Designing a minibinder against a DUF3828 domain-containing protein

The target is a DUF3828 domain-containing protein from Fermentibacteria bacterium.

Target sequence: MKALVLTVVLACSVSASPVDTAYDLLDAVAWQDGYALEDLVSSDLYSAFTEFIDQMRALRDEDPVLVESILQSRYRGRITIADFESLNDQEILGVLLGEVVVQPDEQVMRETAEMEGRTATVVIYYFNGASVSFQMVWEDGDWRITDTSLLAYLFH

Starting binder sequence: MRRFNFRKRMIRVARRPLRVLRRKKAAIERLPDGAPGKGDYLREVEEMIDRLEDLLDFLENRDTSDEELRRRFVRDLREIFAFHKELSDFLRRQ

Predicted complex (target, then binder):
């Protein structure tokens, strides 16, 4: 019992808060750091990202003209068909994050965090009236994002 | 509700561009030696990495309540962010 309690306390003492995870994602978006996503989002959400990339690669192999049309209309040519050939998943994710607009940290008015068991909801409010919401789960020793308005339109 | 540790956040904010620029340096190094701009961008990214390393040393070994340190932090990161955008555009054209 004492050893188990000590282990749990040590693990909790190194945990980031859910607000920390939200700011880390905003920062990763700002720097187009696609390598950060696997540690910031839930395994299910990350799998959805990599499945989308795999589907685009498969479609590229079947109909590259259609893929170029999709990339032009959805991402305004920010990512090209050649990029799906030459870039790894993390590099593609970084380019796609470039489509996301992030407000400067100086514009943050406040944030709220509501935690219940292994889930959390964080909302960041900006002085201009905008807000960004993050749904989270405790997974693999940290708060991980399962859904966020920040990325809502990126993969749909 | 504020649960955020600002000192830890500032260090995290500075560490990410360092990781990002190190990856982009490796990408520059993989370019052919005759590629236009390779030498200049390699020199520039090394300078920006050095500046970030110096900034991290200040953050890890200084009181983060120093107003001058915070102003330097913001100024340096803005300049490095602008460079990151330029370097990213360069690498995409390759």
């Amino acid at each position: 019992m004492k050893a188990l309690v000590l282990t749990v306390v040590l693990a909790c003492s190194v945990s980031a808060s859910p607000v920390d995870t939200a700011y880390d994602l905003l920062d990763a978006v700002a720097w187009q750091d696609g390598y950060a996503l696997e540690d910031l989002v839930s395994s299910d959400l990350y799998s959805a990202f990599t499945e989308f990339i795999d589907q685009m690669r498969a479609l590229r192999d079947e109909d590259p003209v259609l893929v170029e049309s999709i990339l032009q209309s959805r991402y305004r040519g920010r990512i090209t068909i050649a990029d799906f050939e030459s870039l790894n998943d993390q590099e593609i994710l970084g380019v796609l994050l470039g489509e996301v607009v992030v407000q400067p940290d100086e514009q943050v008015m406040r944030e709220t965090a509501e935690m219940e068991g292994r889930t959390a909801t964080v909302v960041i409010y900006y002085f201009n009236g905008a807000s960004v919401s993050f749904q989270m789960v405790w997974e693999d020793g940290d708060w991980r994002i399962t859904d966020t308005s920040l990325l809502a339109y990126l993969f749909h | 509700m504020r649960r955020f540790n600002f000192r830890k956040r500032m260090i995290r904010v500075a560490r990410r561009p360092l990781r990002v620029l190190r990856r982009k340096k490796a990408a520059i190094e993989r370019l052919p030696d005759g590629a236009p701009g390779k030498g200049d961008y390699l020199r520039e990214v090394e300078e920006m990495i050095d500046r970030l390393e110096d900034l991290l040393d200040f953050l890890e070994n200084r009181d983060t309540s120093d107003e001058e340190l915070r102003r330097r932090f913001v100024r340096d990161l803005r300049e490095i962010f602008a460079f990151h955008k330029e370097l990213s555009d360069f690498l995409r054209r390759q």

All structures and binding outcomes here are computed predictions, not experimental measurements.

The first variant changes H to N at position 84, in the binder's third helix, and predicted binding goes down. H84 rests against the target's W31 and hydrogen bonds to its backbone. The smaller asparagine keeps the packing but loses the hydrogen bond as the pose shifts, which may explain the decline. The starting design remains the parent sequence.

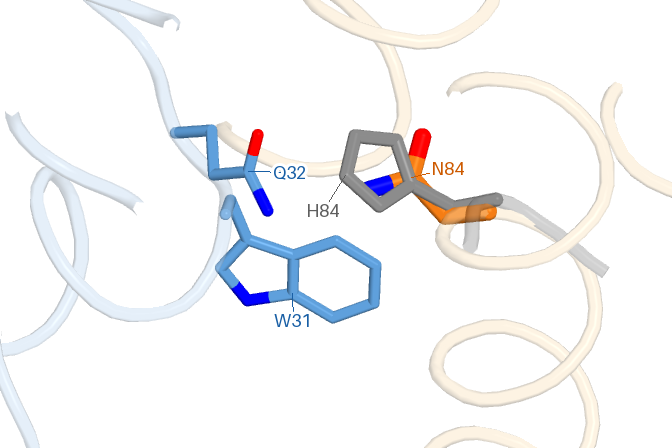
H to N at position 84 near the target's W31 and Q32, with the old side chain gray, the new one orange and target residues blue. The close-ups each come from a single predicted structure, whose polar contacts are dashed; the discussion ignores those that don't recur across predictions.

With R to Y at position 3, at the start of the first helix, predicted affinity stands about level with the parent's. The pose shifts, but neither side chain makes a lasting contact with the target. The substitution is not kept.

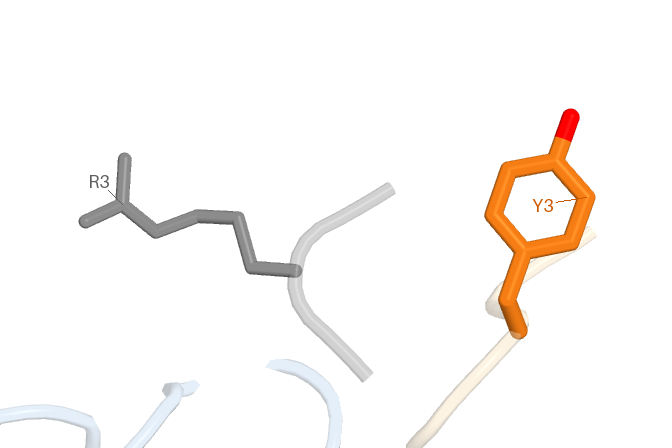
R to Y at position 3, with the old binder overlaid on the new pose and no target residue near enough to draw.

The predicted effect of R to I at position 9 with L to F at position 77 is that binding gets much weaker. In the parent, R9 in the first helix lies against the target's Y23 and forms a salt bridge with its D105, while L77 in the third helix has no regular partner. The variant cannot be placed reliably and is dropped. Losing R9's charge is a plausible cause, though the substitutions are not separated.

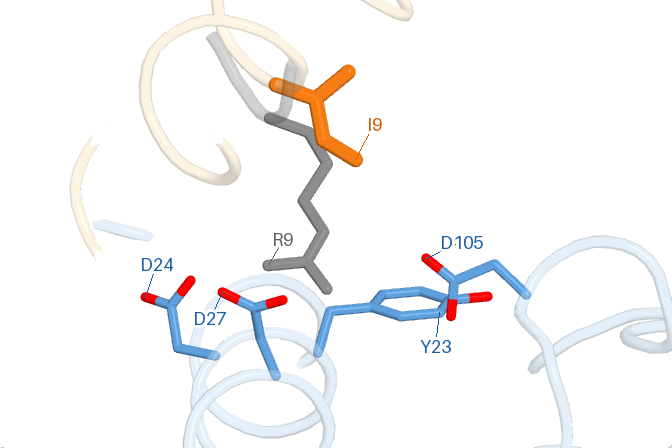
R to I at position 9, overlaid on the parent's pose, with the target's Y23, D24, D27 and D105.

A binder with R to W at position 19 and I to M at position 80 is predicted to grip far less tightly. R19, in the first helix, only grazes the target's D33, whereas I80, in the third, sits against the target's W31. No dependable pose emerges, so either the bulky tryptophan or the more flexible methionine could be responsible. Both are discarded.

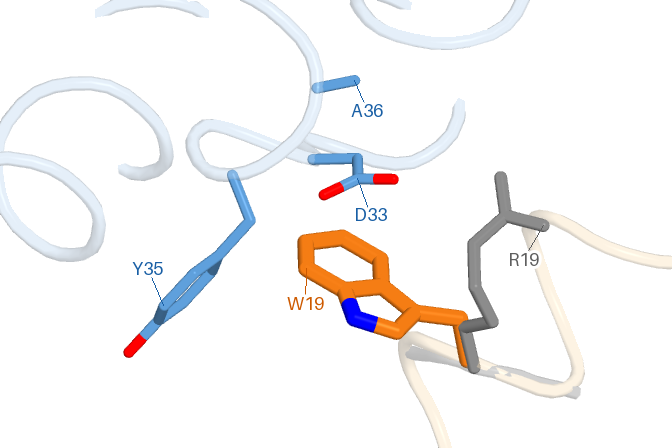
R to W at position 19, overlaid on the parent's pose, with the target's D33, Y35 and A36.

For R to Q at position 3 with R to F at position 92, predicted binding falls sharply. The model cannot settle on a placement, and the parent stays. R3 has no stable contact, but R92, at the end of the third helix, hydrogen bonds to the backbone of the target's R78, pairs with its D83 and leans on its V95. Phenylalanine can make neither polar interaction, so it is the likelier, though unproven, culprit.

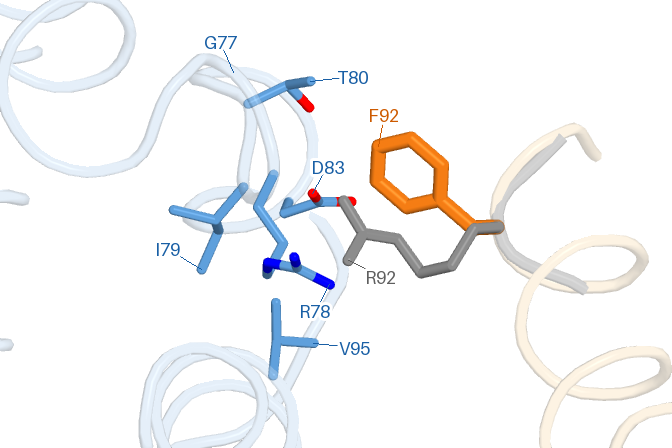
R to F at position 92, overlaid on the parent's pose, with target residues including R78, D83 and V95.

After R to Y at position 9 alone, predicted affinity is far below the parent's. There is no trustworthy pose, and the variant is rejected. Tyrosine could in principle pack with the target's Y23, but it cannot form a salt bridge with D105. Together with the isoleucine variant, this suggests that the position needs a positive charge.

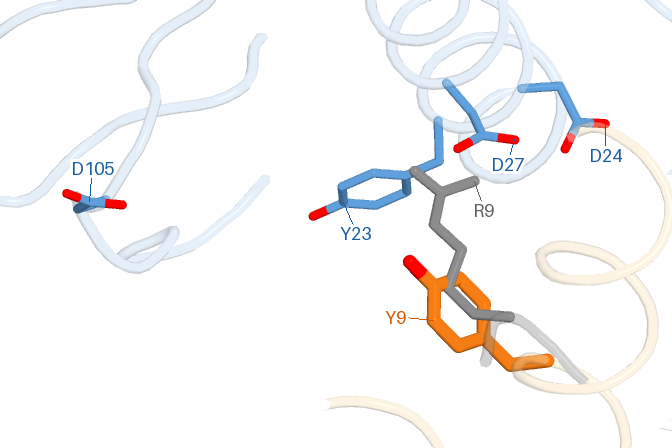
R to Y at position 9, with the target's Y23, D24, D27 and D105.

Changing R to E at position 16, in the first helix, is expected to weaken binding greatly. R16 stretches across the target's D27, A28, W31 and D33, forming a salt bridge with D33. Glutamate brings a negative charge to this acidic patch, and repulsion probably explains why no convincing pose is found. Arginine stays.

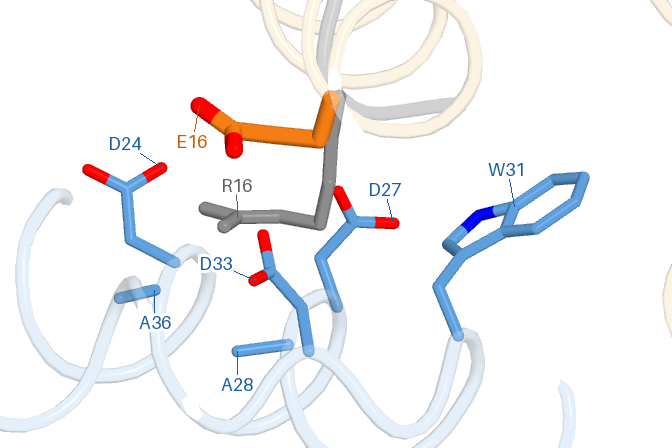
R to E at position 16, overlaid on the parent's pose, with target residues including D27, A28, W31 and D33.

The binder with P to G at position 17 is predicted to hold the target much more tightly. P17 lies against the target's W31, which glycine hardly reaches, but contacts appear elsewhere along the first helix. The binder's K8 and R9 gain salt bridges to the target's D20 and D27 respectively, and its V13 gains a backbone hydrogen bond to W31. Proline is rigid and interrupts helical hydrogen bonding, so removing it may let the helix seat better. This variant becomes the parent sequence.

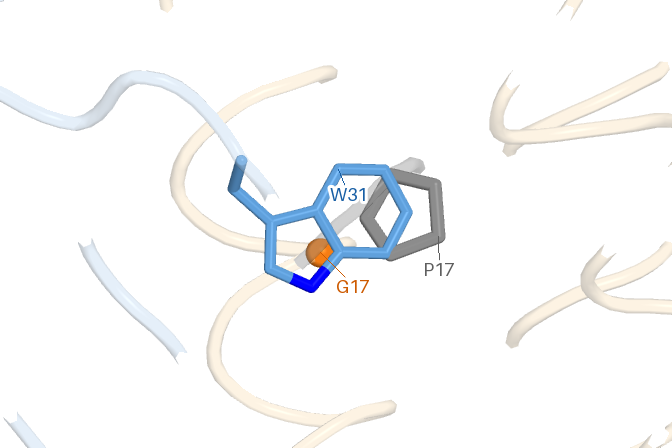
P to G at position 17, with the target's W31.

With F to L at position 4, early in the first helix, predicted binding goes up. F4 only brushes the target's Y23, D105 and E111, and leucine has no consistent contact. The binder's R12 also loses its packing and salt bridge with the target's D20, so the contacts do not explain the gain. L4 is carried forward alongside G17.

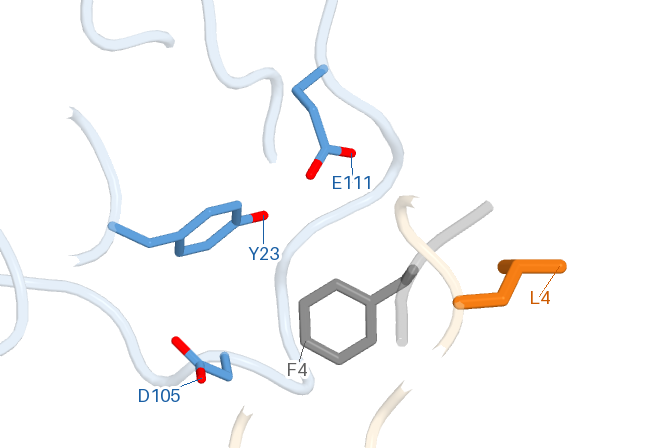
F to L at position 4, with the target's Y23, D105 and E111.

After V to S at position 13 and F to I at position 81, predicted affinity stands above the parent's. In the first helix, serine keeps valine's backbone hydrogen bond to the target's W31 and adds hydrogen bonds to D27 and W31, as a small hydroxyl-bearing side chain can. In the third helix, isoleucine retains phenylalanine's contact with the target's W31 but not with A30.

The pose also shifts. The binder's R16 gains a salt bridge to the target's D27 and a hydrogen bond to the backbone of D24, and the binder's R78 pairs with the target's E106. Meanwhile the binder's R9 and R23 lose their salt bridges to the target's D27 and D33 respectively. Neither substitution can be credited alone, and both enter the parent sequence.

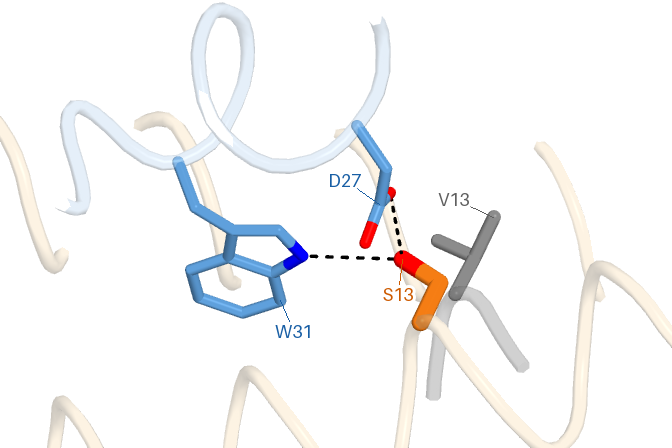
V to S at position 13, with the target's D27 and W31.

Changing S to T at position 13 is expected to leave binding about the same. Threonine also carries a hydroxyl and preserves the hydrogen bonds to the target's D27 and W31, so its extra methyl seems tolerated. The binder's R23 regains its salt bridge with the target's D33, without evident benefit. Serine stays.

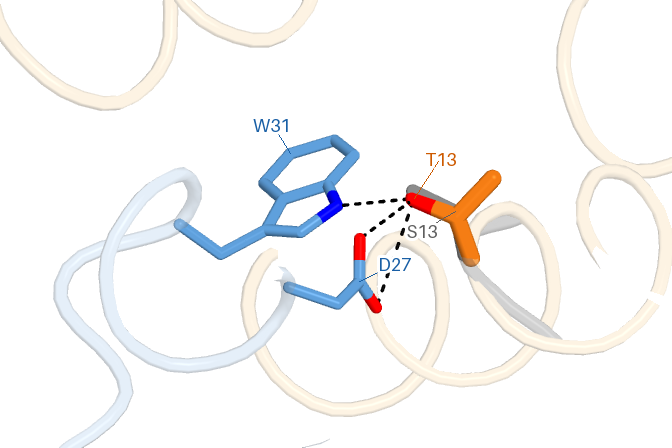
S to T at position 13, with the target's D27 and W31.

Made in the present parent, H to N at position 84 gives a predicted grip about as tight as before. Asparagine now keeps both the packing and the hydrogen bond to the backbone of the target's W31, although the binder's L77 loses the contact it has acquired with that residue. The contrast with the first variant suggests that the hydrogen bond matters more than which side chain supplies it. Histidine is retained.

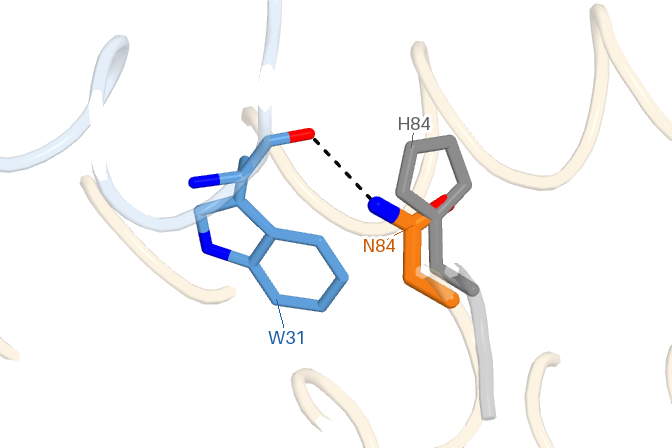
H to N at position 84, with the target's W31.

For L to Y at position 77 with R to K at position 78, both in the third helix, predicted binding declines. Tyrosine stays against the target's W31 and adds a hydrogen bond to D27, while lysine preserves the salt bridge to the target's E106. The binder's R23 again pairs with the target's D33. These contacts offer no explanation for the loss, and neither substitution is kept.

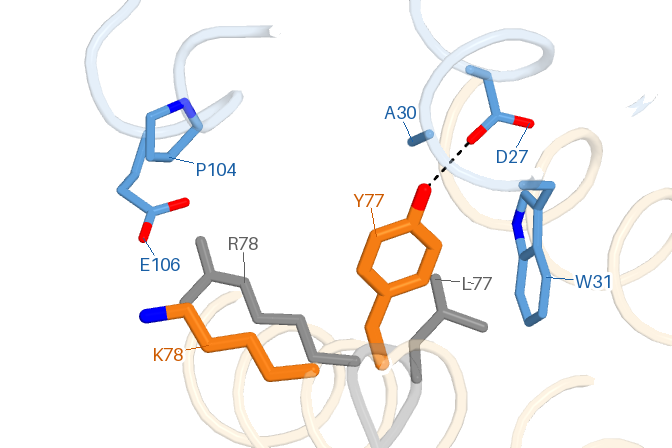
L to Y at position 77 and R to K at position 78, with target residues including D27, W31 and E106.

With R to S at position 2, in the binder's opening loop, predicted affinity is roughly level with the parent's. Serine gives up the salt bridge to the target's E111, which apparently contributes little, perhaps because chain ends tend to be mobile. The parent is unchanged.

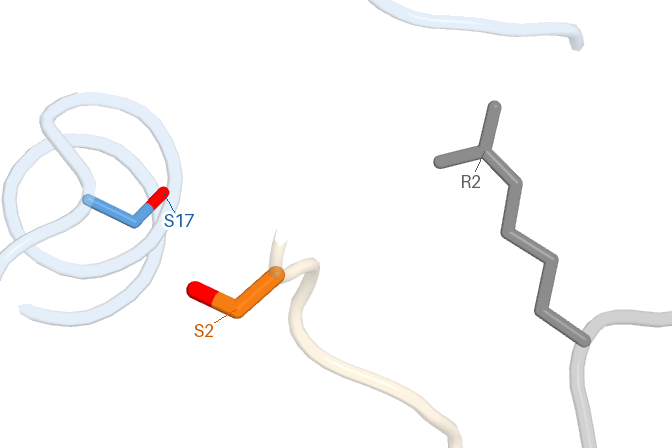
R to S at position 2, with the old binder overlaid on the new pose and the target's S17 drawn.

Combining R to S at position 2 with K to R at position 8 is expected to make binding neither stronger nor weaker. The link to the target's E111 is again lost, while arginine in the first helix maintains lysine's salt bridge to the target's D20. Either positive side chain seems to serve there. The pair is not adopted.

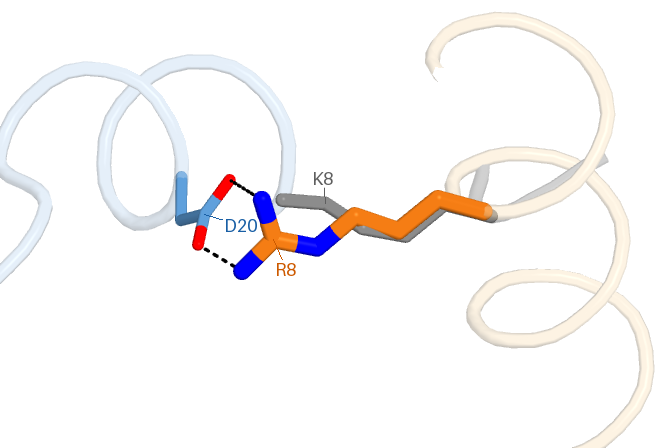
K to R at position 8, with the target's D20.

A binder with K to R at position 8 and D to A at position 57 is predicted to hold on about as tightly as the parent. The salt bridge to the target's D20 persists, and position 57, in the second helix, has no lasting target contact in either form. The binder's L77 slips off the target's W31 at little apparent cost. The parent stays.

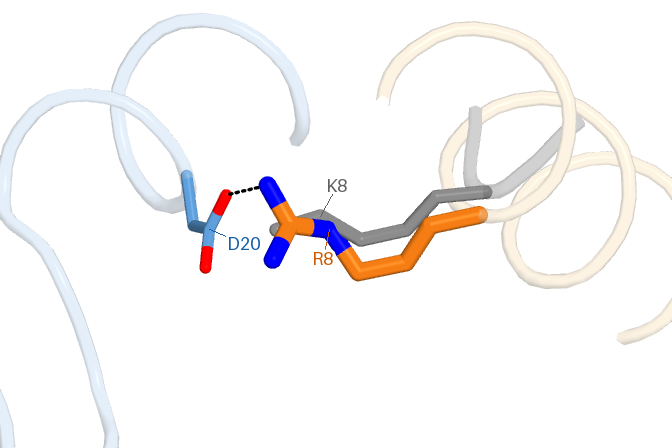
K to R at position 8, with the target's D20.

With R to W at position 92, predicted binding goes down. Tryptophan still touches the target's V95 but loses the salt bridge to D83 and the hydrogen bond to the backbone of the target's R78. The binder's R23 recovers its pairing with the target's D33, which does not compensate. As with phenylalanine, an aromatic ring seems a poor replacement for arginine's polar tip, and it is rejected.

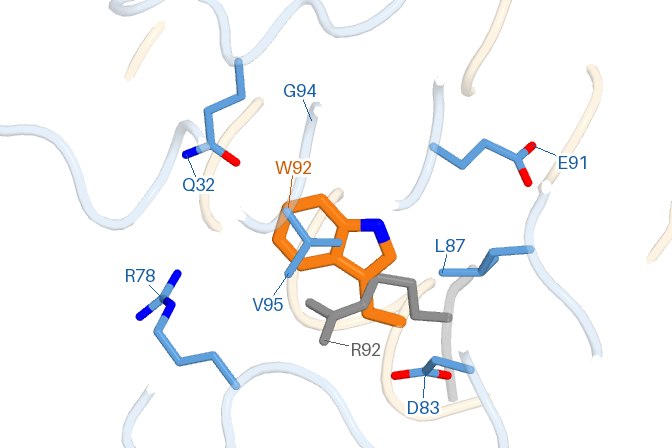
R to W at position 92, with target residues including R78, D83 and V95.

After R to K at position 16 and V to A at position 74, predicted affinity is far below the parent's. Lysine keeps the packing and the salt bridge to the target's D33, but loses the salt bridge to D27 and the hydrogen bond to the backbone of D24. Position 74, in the third helix, only skims the target's E106 either way. As the pose shifts, the binder's K8 loses the target's D20 and its R23 gains the target's D33. Lysine probably cannot span as many partners as arginine's broad guanidinium group, though alanine may share the blame. Both are dropped.

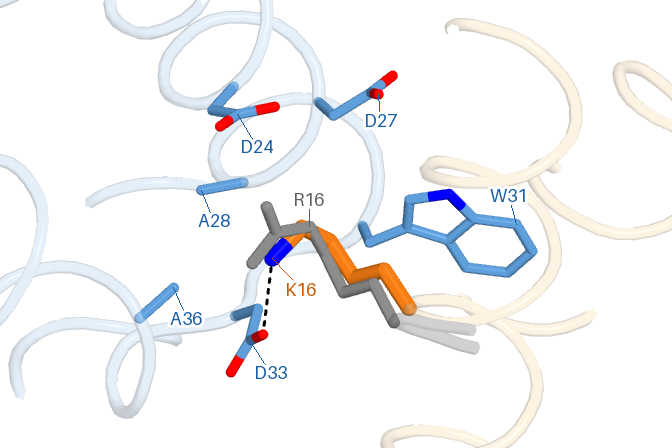
R to K at position 16, with target residues including D24, D27, W31 and D33.

The best design overall carries F to L at position 4, V to S at position 13, P to G at position 17 and F to I at position 81. It is predicted to bind far better than the start, with a confidently modelled interface.

Final binder sequence: MRRLNFRKRMIRSARRGLRVLRRKKAAIERLPDGAPGKGDYLREVEEMIDRLEDLLDFLENRDTSDEELRRRFVRDLREIIAFHKELSDFLRRQ

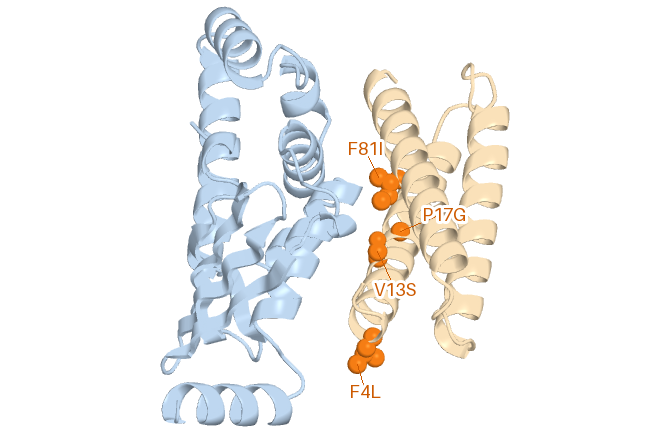
The final complex, with the target pale blue, the binder pale orange and side chains that differ from the start as orange spheres.

The predictions favor a binder that surrounds the target's W31 and meets the nearby acidic residues with positive charges. Around W31, they favor nonpolar side chains at binder positions 20, 77, 80 and 81, a hydrogen bond donor at 84, and serine or threonine at 13, which also reaches the target's D27. Arginine is preferred at 9 for the target's Y23 and D105, at 16 for its D24, D27 and D33, and at 92 for its D83 and R78 backbone. Lysine or arginine serves at 8, opposite the target's D20. Glycine is favored over proline at 17, and leucine over phenylalanine at 4, while positions 2, 3 and 57 appear tolerant. The predictions argue against uncharged, bulky replacements at 9 and 92, and against a negative charge at 16, where even lysine is suspect.